# Nanobody substitutions against ureidoglycolate hydrolase

The target is ureidoglycolate hydrolase from Alphaproteobacteria.

Target sequence: MTSGHGIEIETLTPEAFAPFGRVFHPHEIPDFDLPTKSVHRFPWQCDGPLILQLISFKPQPFKVHKIERHFHVTESRMHIGGSPTVIVVSEPAEEVPTPAKLRAFRLDRQGIMFKLGTWHAVDAYPLGNEPGLFLFLSDKETQSELFDNPVAEPKRSIIRTYDENPPEILVD

Starting nanobody, numbered sequentially along the chain: EVQLVESGGGLVQTGDSLRLSCAASGSMDGVEAMAWFRQAPGKQRELVARVTSGGDLWYADFAKVRFTISRDTAKQTVYLQMSSLRPEDTAVYYCAVRKWDLAYWGQGTQVTVSS

Predicted starting complex, target first:
């Protein structure tokens, strides 16, 4: 049915996600290996004040309407509860990704950090009847341009809309 | 992809010094850390020392006084200088590199310290 337009949901692994960013998973080479703990660092890039948000993504149709990318923060998202939730991404690029370049990953108590410029769907897509709950780390100025004081042409982000036949996520 | 080759291991006596070398080939873009691990027979592999791309050093407690990690960026080589060797330092020593979220491992070099 959805041949050529459907996005299959992948298992989230560091290898599969590498073109888009990092997965919060212990490094094989810890930054520190102490008697009672090992420390694994994931360096952030951000040129302004940070903001930590809790976002509840409501169940919604599995269609990708809007996609965005940010240039001033390596935005991070950690699924902490509710339904397992799908994110949709594409590699950093100047052009809006065609549907064939979109990839989808299931997050269930897992977290990621995007590279600067990684395309990602504005929304995330819960796989159940409950919302997907995320800790969401970004910078205040990026969020201000999108929410607090929205502007027609953001300076820190690019947002694009799929006007016709929005790409669909294939759910079994 | 990064390929790693260790050298410099061997049989030595208690109190001797050894210098291990690890030559890296391939792209080093995105390398965040280079490290030495060791694995003695019947034991788990353990981190000995690591150096970040920014030059920050870390050593396990058993290595702090006697071992020094260093690198030669131009040669893409990391070293482990080991001094005052003891029989308990006997192990296979592995070089490792972390490139983003992925680790690459050498095949290891045997160090044997006789009493």
């Amino acid at each position: 049915m959805t041949s050529g337009h459907g996005i299959e949901i992948e298992t989230l692994t560091p290898e599969a996600f590498a073109p888009f960013g990092r997965v919060f998973h212990p490094h094989e080479i810890p930054d520190f290996d102490l008697p009672t703990k090992s420390v694994h660092r994931f360096p952030w890039q951000c040129d302004g004040p940070l903001i930590l948000q809790l976002i509840s993504f409501k169940p919604q149709p599995f269609k990708v309407h809007k996609i965005e990318r940010h240039f001033h923060v390596t935005e991070s998202r950690m699924h902490i509860g509710g339904s397992p939730t799908v994110i949709v991404v594409s590699e950093p690029a100047e052009e809006v990704p065609t549907p064939a370049k979109l990839r989808a990953f299931r997050l269930d108590r897992q977290g990621i950090m995007f590279k600067l410029g990684t395309w990602h769907a504005v929304d995330a897509y819960p796989l159940g009847n409950e919302p997907g709950l995320f800790l969401f780390l970004s910078d205040k100025e990026t969020q201000s341009e999108l929410f607090d004081n929205p502007v027609a042409e953001p300076k820190r982000s690019i947002i694009r809309t799929y006007d016709e036949n929005p790409p669909e996520i294939l759910v079994d | 992809e990064v390929q790693l080759v260790e050298s410099g291991g061997g049989l030595v006596q208690t109190g001797d010094s050894l210098r291990l070398s690890c030559a890296a080939s391939g792209s080093m873009d995105g390398v965040e850390a280079m490290a030495w691990f060791r694995q003695a027979p019947g034991k788990q592999r353990e981190l000995v020392a690591r150096v970040t791309s920014g030059g920050d050093l870390w050593y396990a407690d058993f290595a702090k006084v006697r071992f020094t990690i260093s690198r030669d960026t131009a040669k893409q080589t990391v070293y482990l200088q080991m001094s005052s060797l003891r029989p308990e330092d006997t192990a296979v020593y592995y070089c490792a590199v972390r490139k983003w979220d992925l680790a690459y491992w050498g095949q290891g070099t045997q160090v044997t310290v006789s009493s």

All structures and binding effects here are computational predictions, not experimental measurements.

## Round 1: Ala103Ser

Ala103Ser, in CDR3, is predicted to outperform the starting nanobody and becomes the working design. Serine adds a hydroxyl but rests against target Glu28 just as alanine does, so the benefit may be indirect. Binder Arg98 and Asp101 gain hydrogen bonds to target His27, and binder Leu47 meets target Pro30. Target Arg22 is relieved of Arg98's nearby positive charge, though it loses a backbone hydrogen bond with binder Trp100.

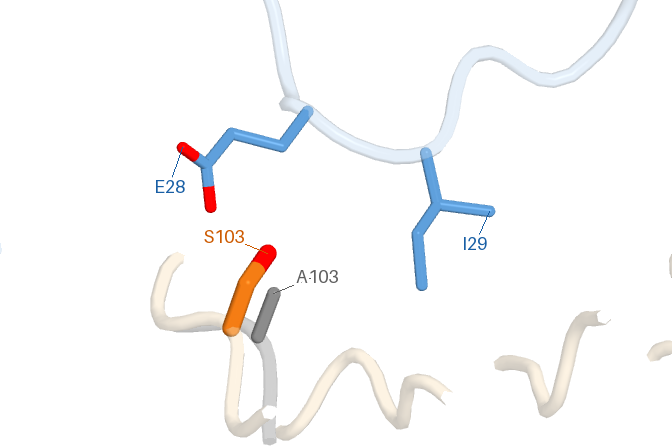
Ala103Ser, with the old side chain gray, the new one orange, and target Glu28 and Ile29 blue. Each close-up shows one of several predicted models, with close polar atoms joined by dashes; only those that persist from model to model count as bonds in the text.

## Round 2: Asp101Pro

Asp101Pro, in CDR3, tightens the predicted hold on the target and is kept. Aspartate forms a salt bridge with target Arg22 and hydrogen bonds to His27 and the Val23 backbone. Proline instead lies against target Pro14, Glu15 and Ala18, a helical patch, while binder Trp100 gains packing against target Pro14, His27 and Phe42. This largely nonpolar fit apparently outweighs the lost polar bonds.

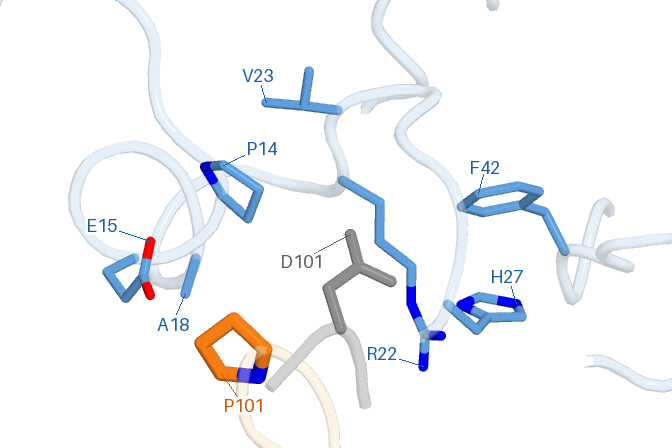
Asp101Pro with target Pro14, Glu15, Ala18, Arg22 and His27.

## Round 3: Trp100Lys

The predicted effect of Trp100Lys is a large reduction in binding, so tryptophan stays. Its broad CDR3 ring covers target Pro14, Arg22, His27 and Phe42, whereas the lysine variant cannot be placed reliably. A slim, positive chain probably replaces that surface poorly, especially beside an arginine.

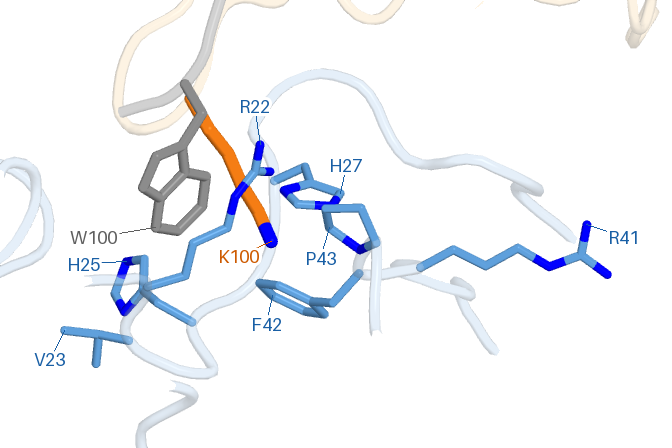
Trp100Lys overlaid on the earlier pose, near target Arg22, His27 and Phe42.

## Round 4: Leu102Phe

With Leu102Phe, predicted affinity is flat, and the working design keeps leucine. Either side chain at this CDR3 position touches target Glu15, and the aromatic ring finds no additional partner.

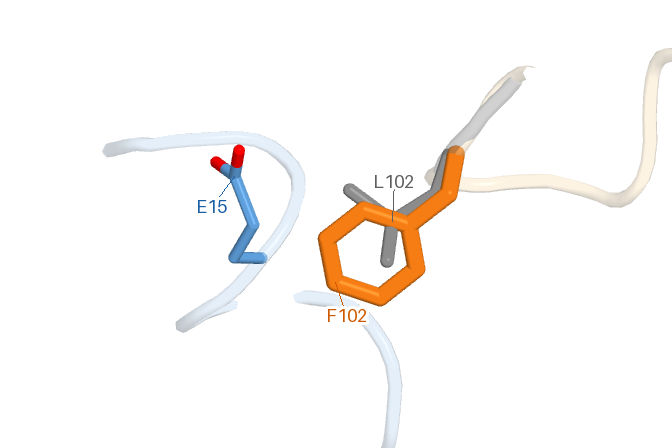
Leu102Phe beside target Glu15.

## Round 5: Arg98Glu

The computed affinity with Arg98Glu trails that of the working design by far, so arginine stays. From CDR3, it leans on target His27, hydrogen-bonds to the Ile29 backbone and forms a salt bridge with Asp31. The variant has no dependable bound structure, plausibly because glutamate would repel that aspartate.

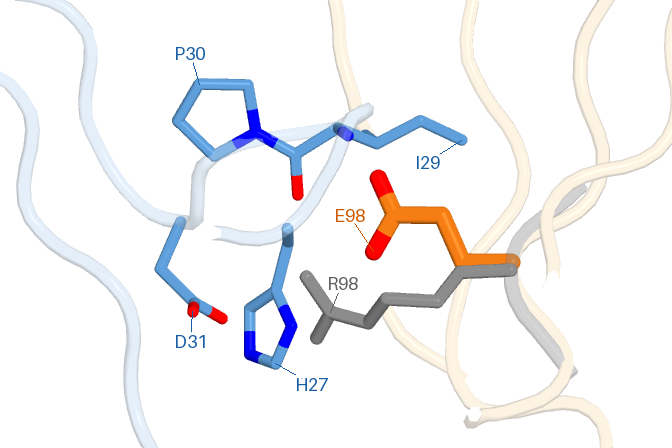
Arg98Glu overlaid on the earlier pose, near target His27, Ile29 and Asp31.

## Round 6: Ser103Arg

Ser103Arg hurts modelled binding severely and is dropped. Serine sits against target Glu28, but with arginine the binder's placement becomes uncertain. An opposite charge looks attractive beside glutamate, yet there may be no room for so long a side chain.

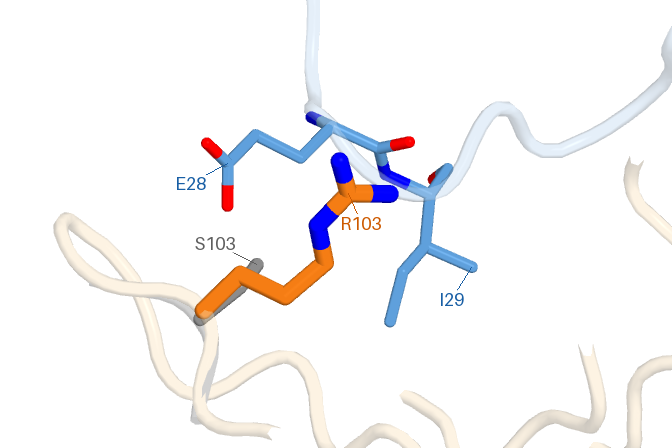
Ser103Arg overlaid on the earlier pose, beside target Glu28 and Ile29.

## Round 7: Ala33Ile

Ala33Ile, in CDR1, outperforms the working design in the predictions and is carried forward. Alanine has no consistent partner, while isoleucine reaches target Ile29 and Asp31, probably filling spare space with its branched hydrocarbon. Target Ile29 also gains contact with binder Arg98 and loses it with binder Ala35.

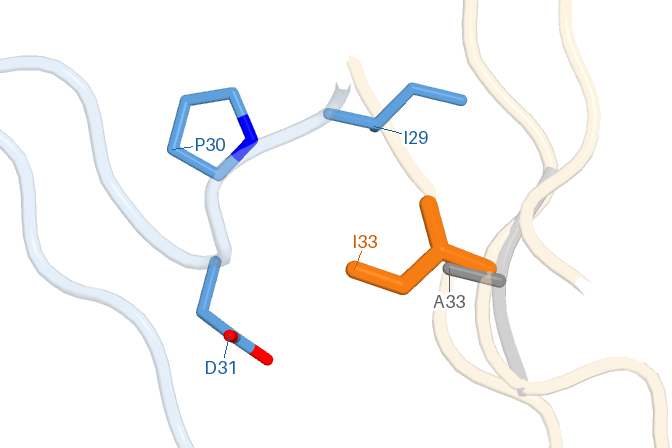
Ala33Ile with target Ile29, Pro30 and Asp31.

## Round 8: Arg50Lys

Arg50Lys, in CDR2, leaves the predicted hold looser, so arginine remains. Both residues are positive, and both hydrogen-bond to the backbone of target Asp31. The contacts do not explain the difference.

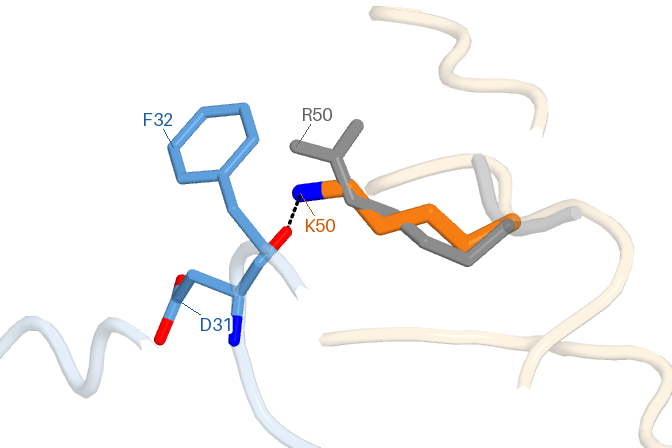
Arg50Lys beside target Asp31 and Phe32.

## Round 9: Ser103Ala

The computed effect of Ser103Ala is neutral, and serine is retained. Both small residues nestle against target Glu28 and Ile29. Undoing the first substitution now has no evident cost, which suggests that serine's earlier advantage depends on the surrounding sequence.

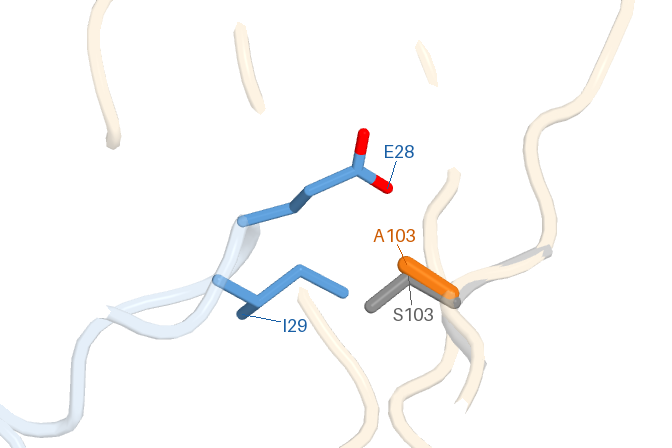
Ser103Ala beside target Glu28 and Ile29.

## Round 10: Pro101Tyr

With Pro101Tyr, predicted affinity goes down, so proline stays. Tyrosine touches the same target residues, Pro14, Glu15 and Ala18. However, binder Trp100 leaves target Pro14, His27 and Phe42 and meets target Lys115, so the cost may come from disturbing a neighbour.

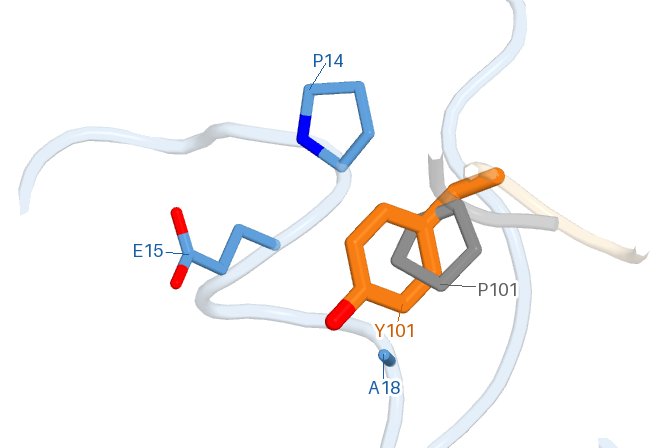
Pro101Tyr with target Pro14, Glu15 and Ala18.

## Round 11: Arg98Ile

The affinity expected from Arg98Ile falls far below the working design's, and the substitution is discarded. No trustworthy complex emerges. Isoleucine is short and uncharged, so it presumably cannot span target His27 and Ile29 or complement Asp31 as arginine does.

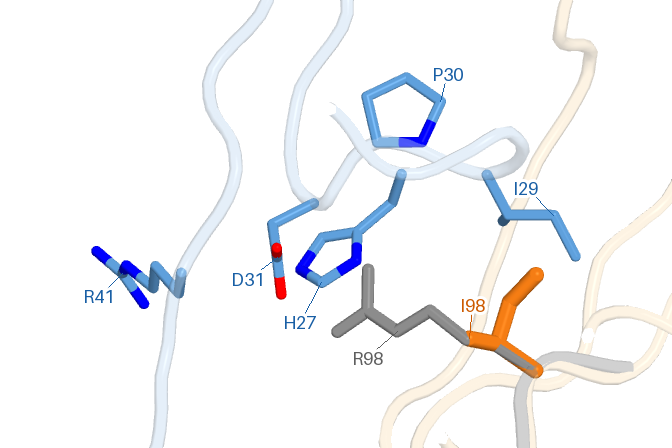
Arg98Ile overlaid on the earlier pose, near target His27, Ile29 and Asp31.

## Round 12: Ser103Val

Ser103Val hurts predicted binding and is not kept. Valine preserves contact with target Glu28 and Ile29, and binder Trp105 gains packing against that glutamate. But binder Ala96 loses target Ile29, and binder Leu47 loses target Asp33. The branched side chain may nudge the surfaces apart, consistent with a size limit here.

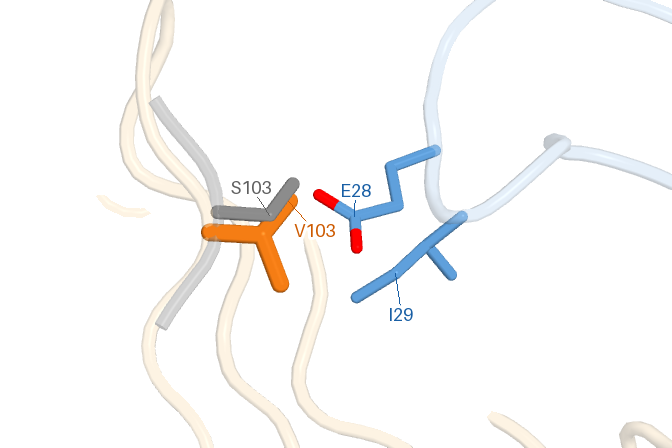
Ser103Val beside target Glu28 and Ile29.

## Round 13: Ala96Asn

Ala96Asn is predicted to underperform the working design by a wide margin, so alanine stays. Its methyl group, at the base of CDR3, touches target Ile29. The variant finds no convincing binding position, perhaps because a larger, polar amide suits this hydrophobic neighbour poorly.

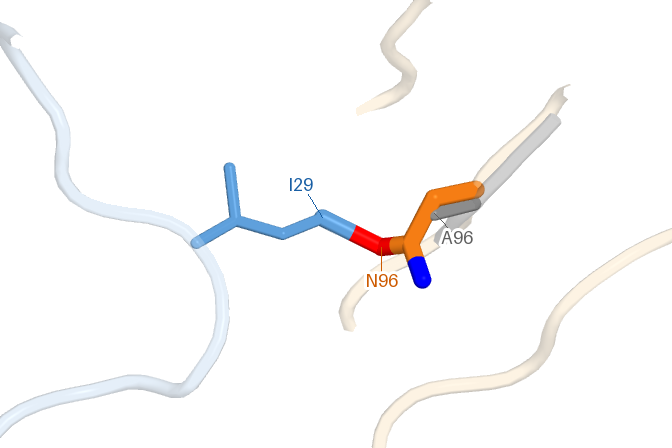
Ala96Asn beside target Ile29.

## Round 14: Glu32Phe

Glu32Phe, in CDR1, leaves the modelled hold far looser and is rejected. Glutamate forms a salt bridge with target Arg22, while the variant's contacts cannot be established. Lost charge pairing is a likely cause, although the ring's bulk could also contribute.

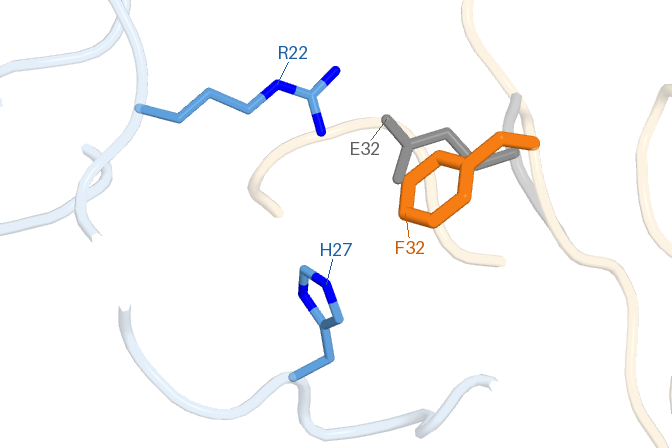
Glu32Phe overlaid on the earlier pose, near target Arg22 and His27.

## Round 15: Pro101Asp

The effect of Pro101Asp is a reduction in predicted binding, so proline remains. Aspartate recovers its polar bonds to target Arg22, Val23 and His27 but gives up the helical patch. Binder Trp100 loses its packing against target Pro14, His27 and Phe42, and binder Arg98 again approaches the like charge of target Arg22. This mirrors round 2: extra polar bonds need not make up for lost packing.

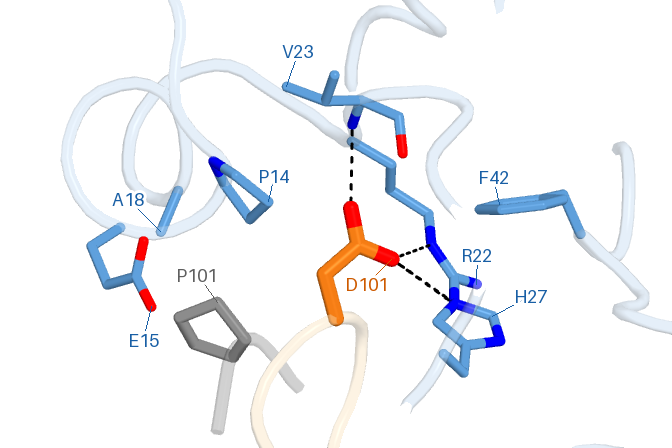
Pro101Asp with target Pro14, Glu15, Ala18, Arg22 and His27.

## Round 16: Arg98His

With Arg98His, computed affinity drops sharply, and arginine is retained. Histidine still touches target His27 but loses the contacts with Ile29 and Asp31. Being shorter and mostly uncharged at neutral pH, it probably lacks both reach and electrostatic attraction.

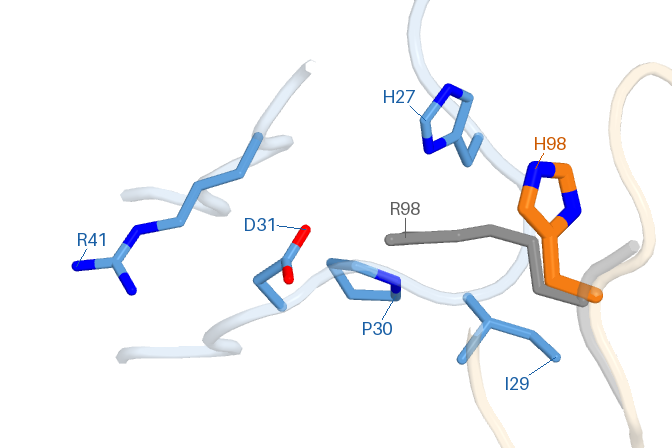
Arg98His with target His27, Ile29 and Asp31.

## Round 17: Trp100Tyr

The predicted affinity with Trp100Tyr exceeds that of the working design, and tyrosine is adopted. It keeps an aromatic ring against target Arg22 and His27, gives up Pro14 and Phe42, and adds a hydrogen bond to the target's Val23 backbone. That bond may more than repay the smaller packing surface.

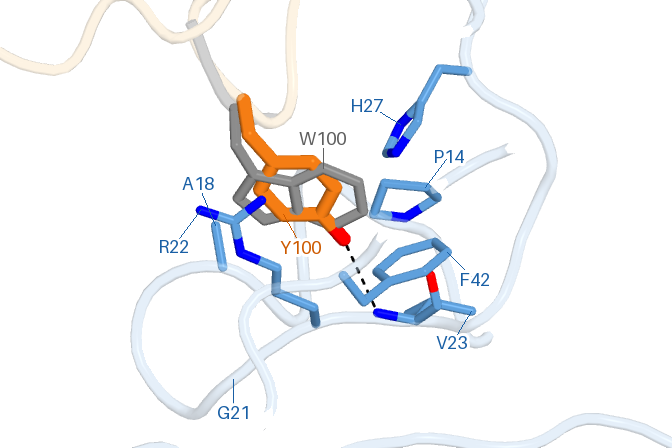
Trp100Tyr with target Pro14, Arg22, Val23, His27 and Phe42.

## Round 18: Arg98Lys

Arg98Lys neither helps nor hurts predicted binding appreciably, so arginine stays. Lysine still lies along target His27 and Ile29, but lacks the Ile29 backbone hydrogen bond and the Asp31 salt bridge, and sits near the positive target Arg22. Binder Ser103 meanwhile trades packing for a hydrogen bond with target Glu28, which may compensate. Set against glutamate, isoleucine and histidine, lysine suggests that length and positive charge matter more than arginine's particular bonds.

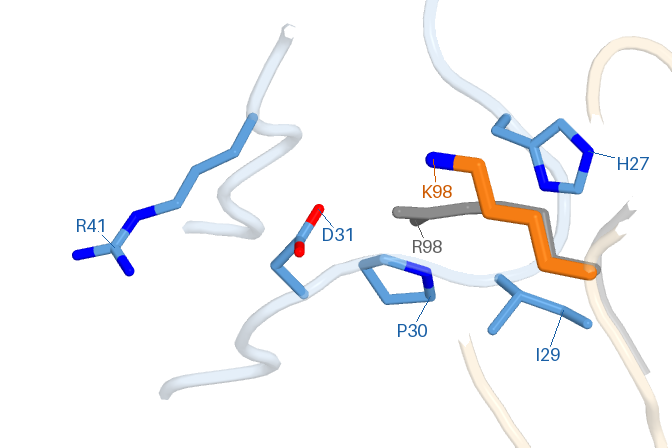
Arg98Lys with target His27, Ile29 and Asp31.

## The resulting design

The best design comes from round 17 and carries Ala33Ile, Trp100Tyr, Asp101Pro and Ala103Ser. It is predicted to bind far better than the starting nanobody, and its interface is modelled with confidence.

Final sequence: EVQLVESGGGLVQTGDSLRLSCAASGSMDGVEIMAWFRQAPGKQRELVARVTSGGDLWYADFAKVRFTISRDTAKQTVYLQMSSLRPEDTAVYYCAVRKYPLSYWGQGTQVTVSS

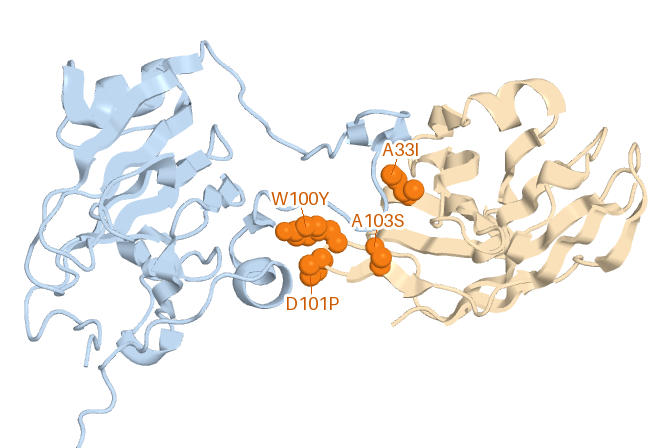
The whole final complex, with the target pale blue, the binder pale orange and the side chains that differ from the start as orange spheres.

## What this target wants from a binder

The predictions favor a binder that fits closely along the target from His27 to Asp33. Binder position 98 is central and calls for a long, positive side chain, either arginine or lysine. Around it, the preferred binder residues are isoleucine at 33, alanine at 96, and serine or alanine at 103, with arginine over lysine at 50. Binder Phe37, Leu47, Trp58 and Trp105 also touch this stretch, but their contributions are untested.

Toward target Arg22 and the helical patch, the predictions favor binder glutamate at 32, proline at 101 and an aromatic ring at 100, with tyrosine ahead of tryptophan. Position 102 accepts leucine or phenylalanine.

The choices predicted to weaken binding are shorter neutral or acidic residues at 98, larger residues at 96 or 103, lysine at 50 or 100, phenylalanine at 32, and aspartate or tyrosine at 101, both of which disturb the neighbouring ring's packing.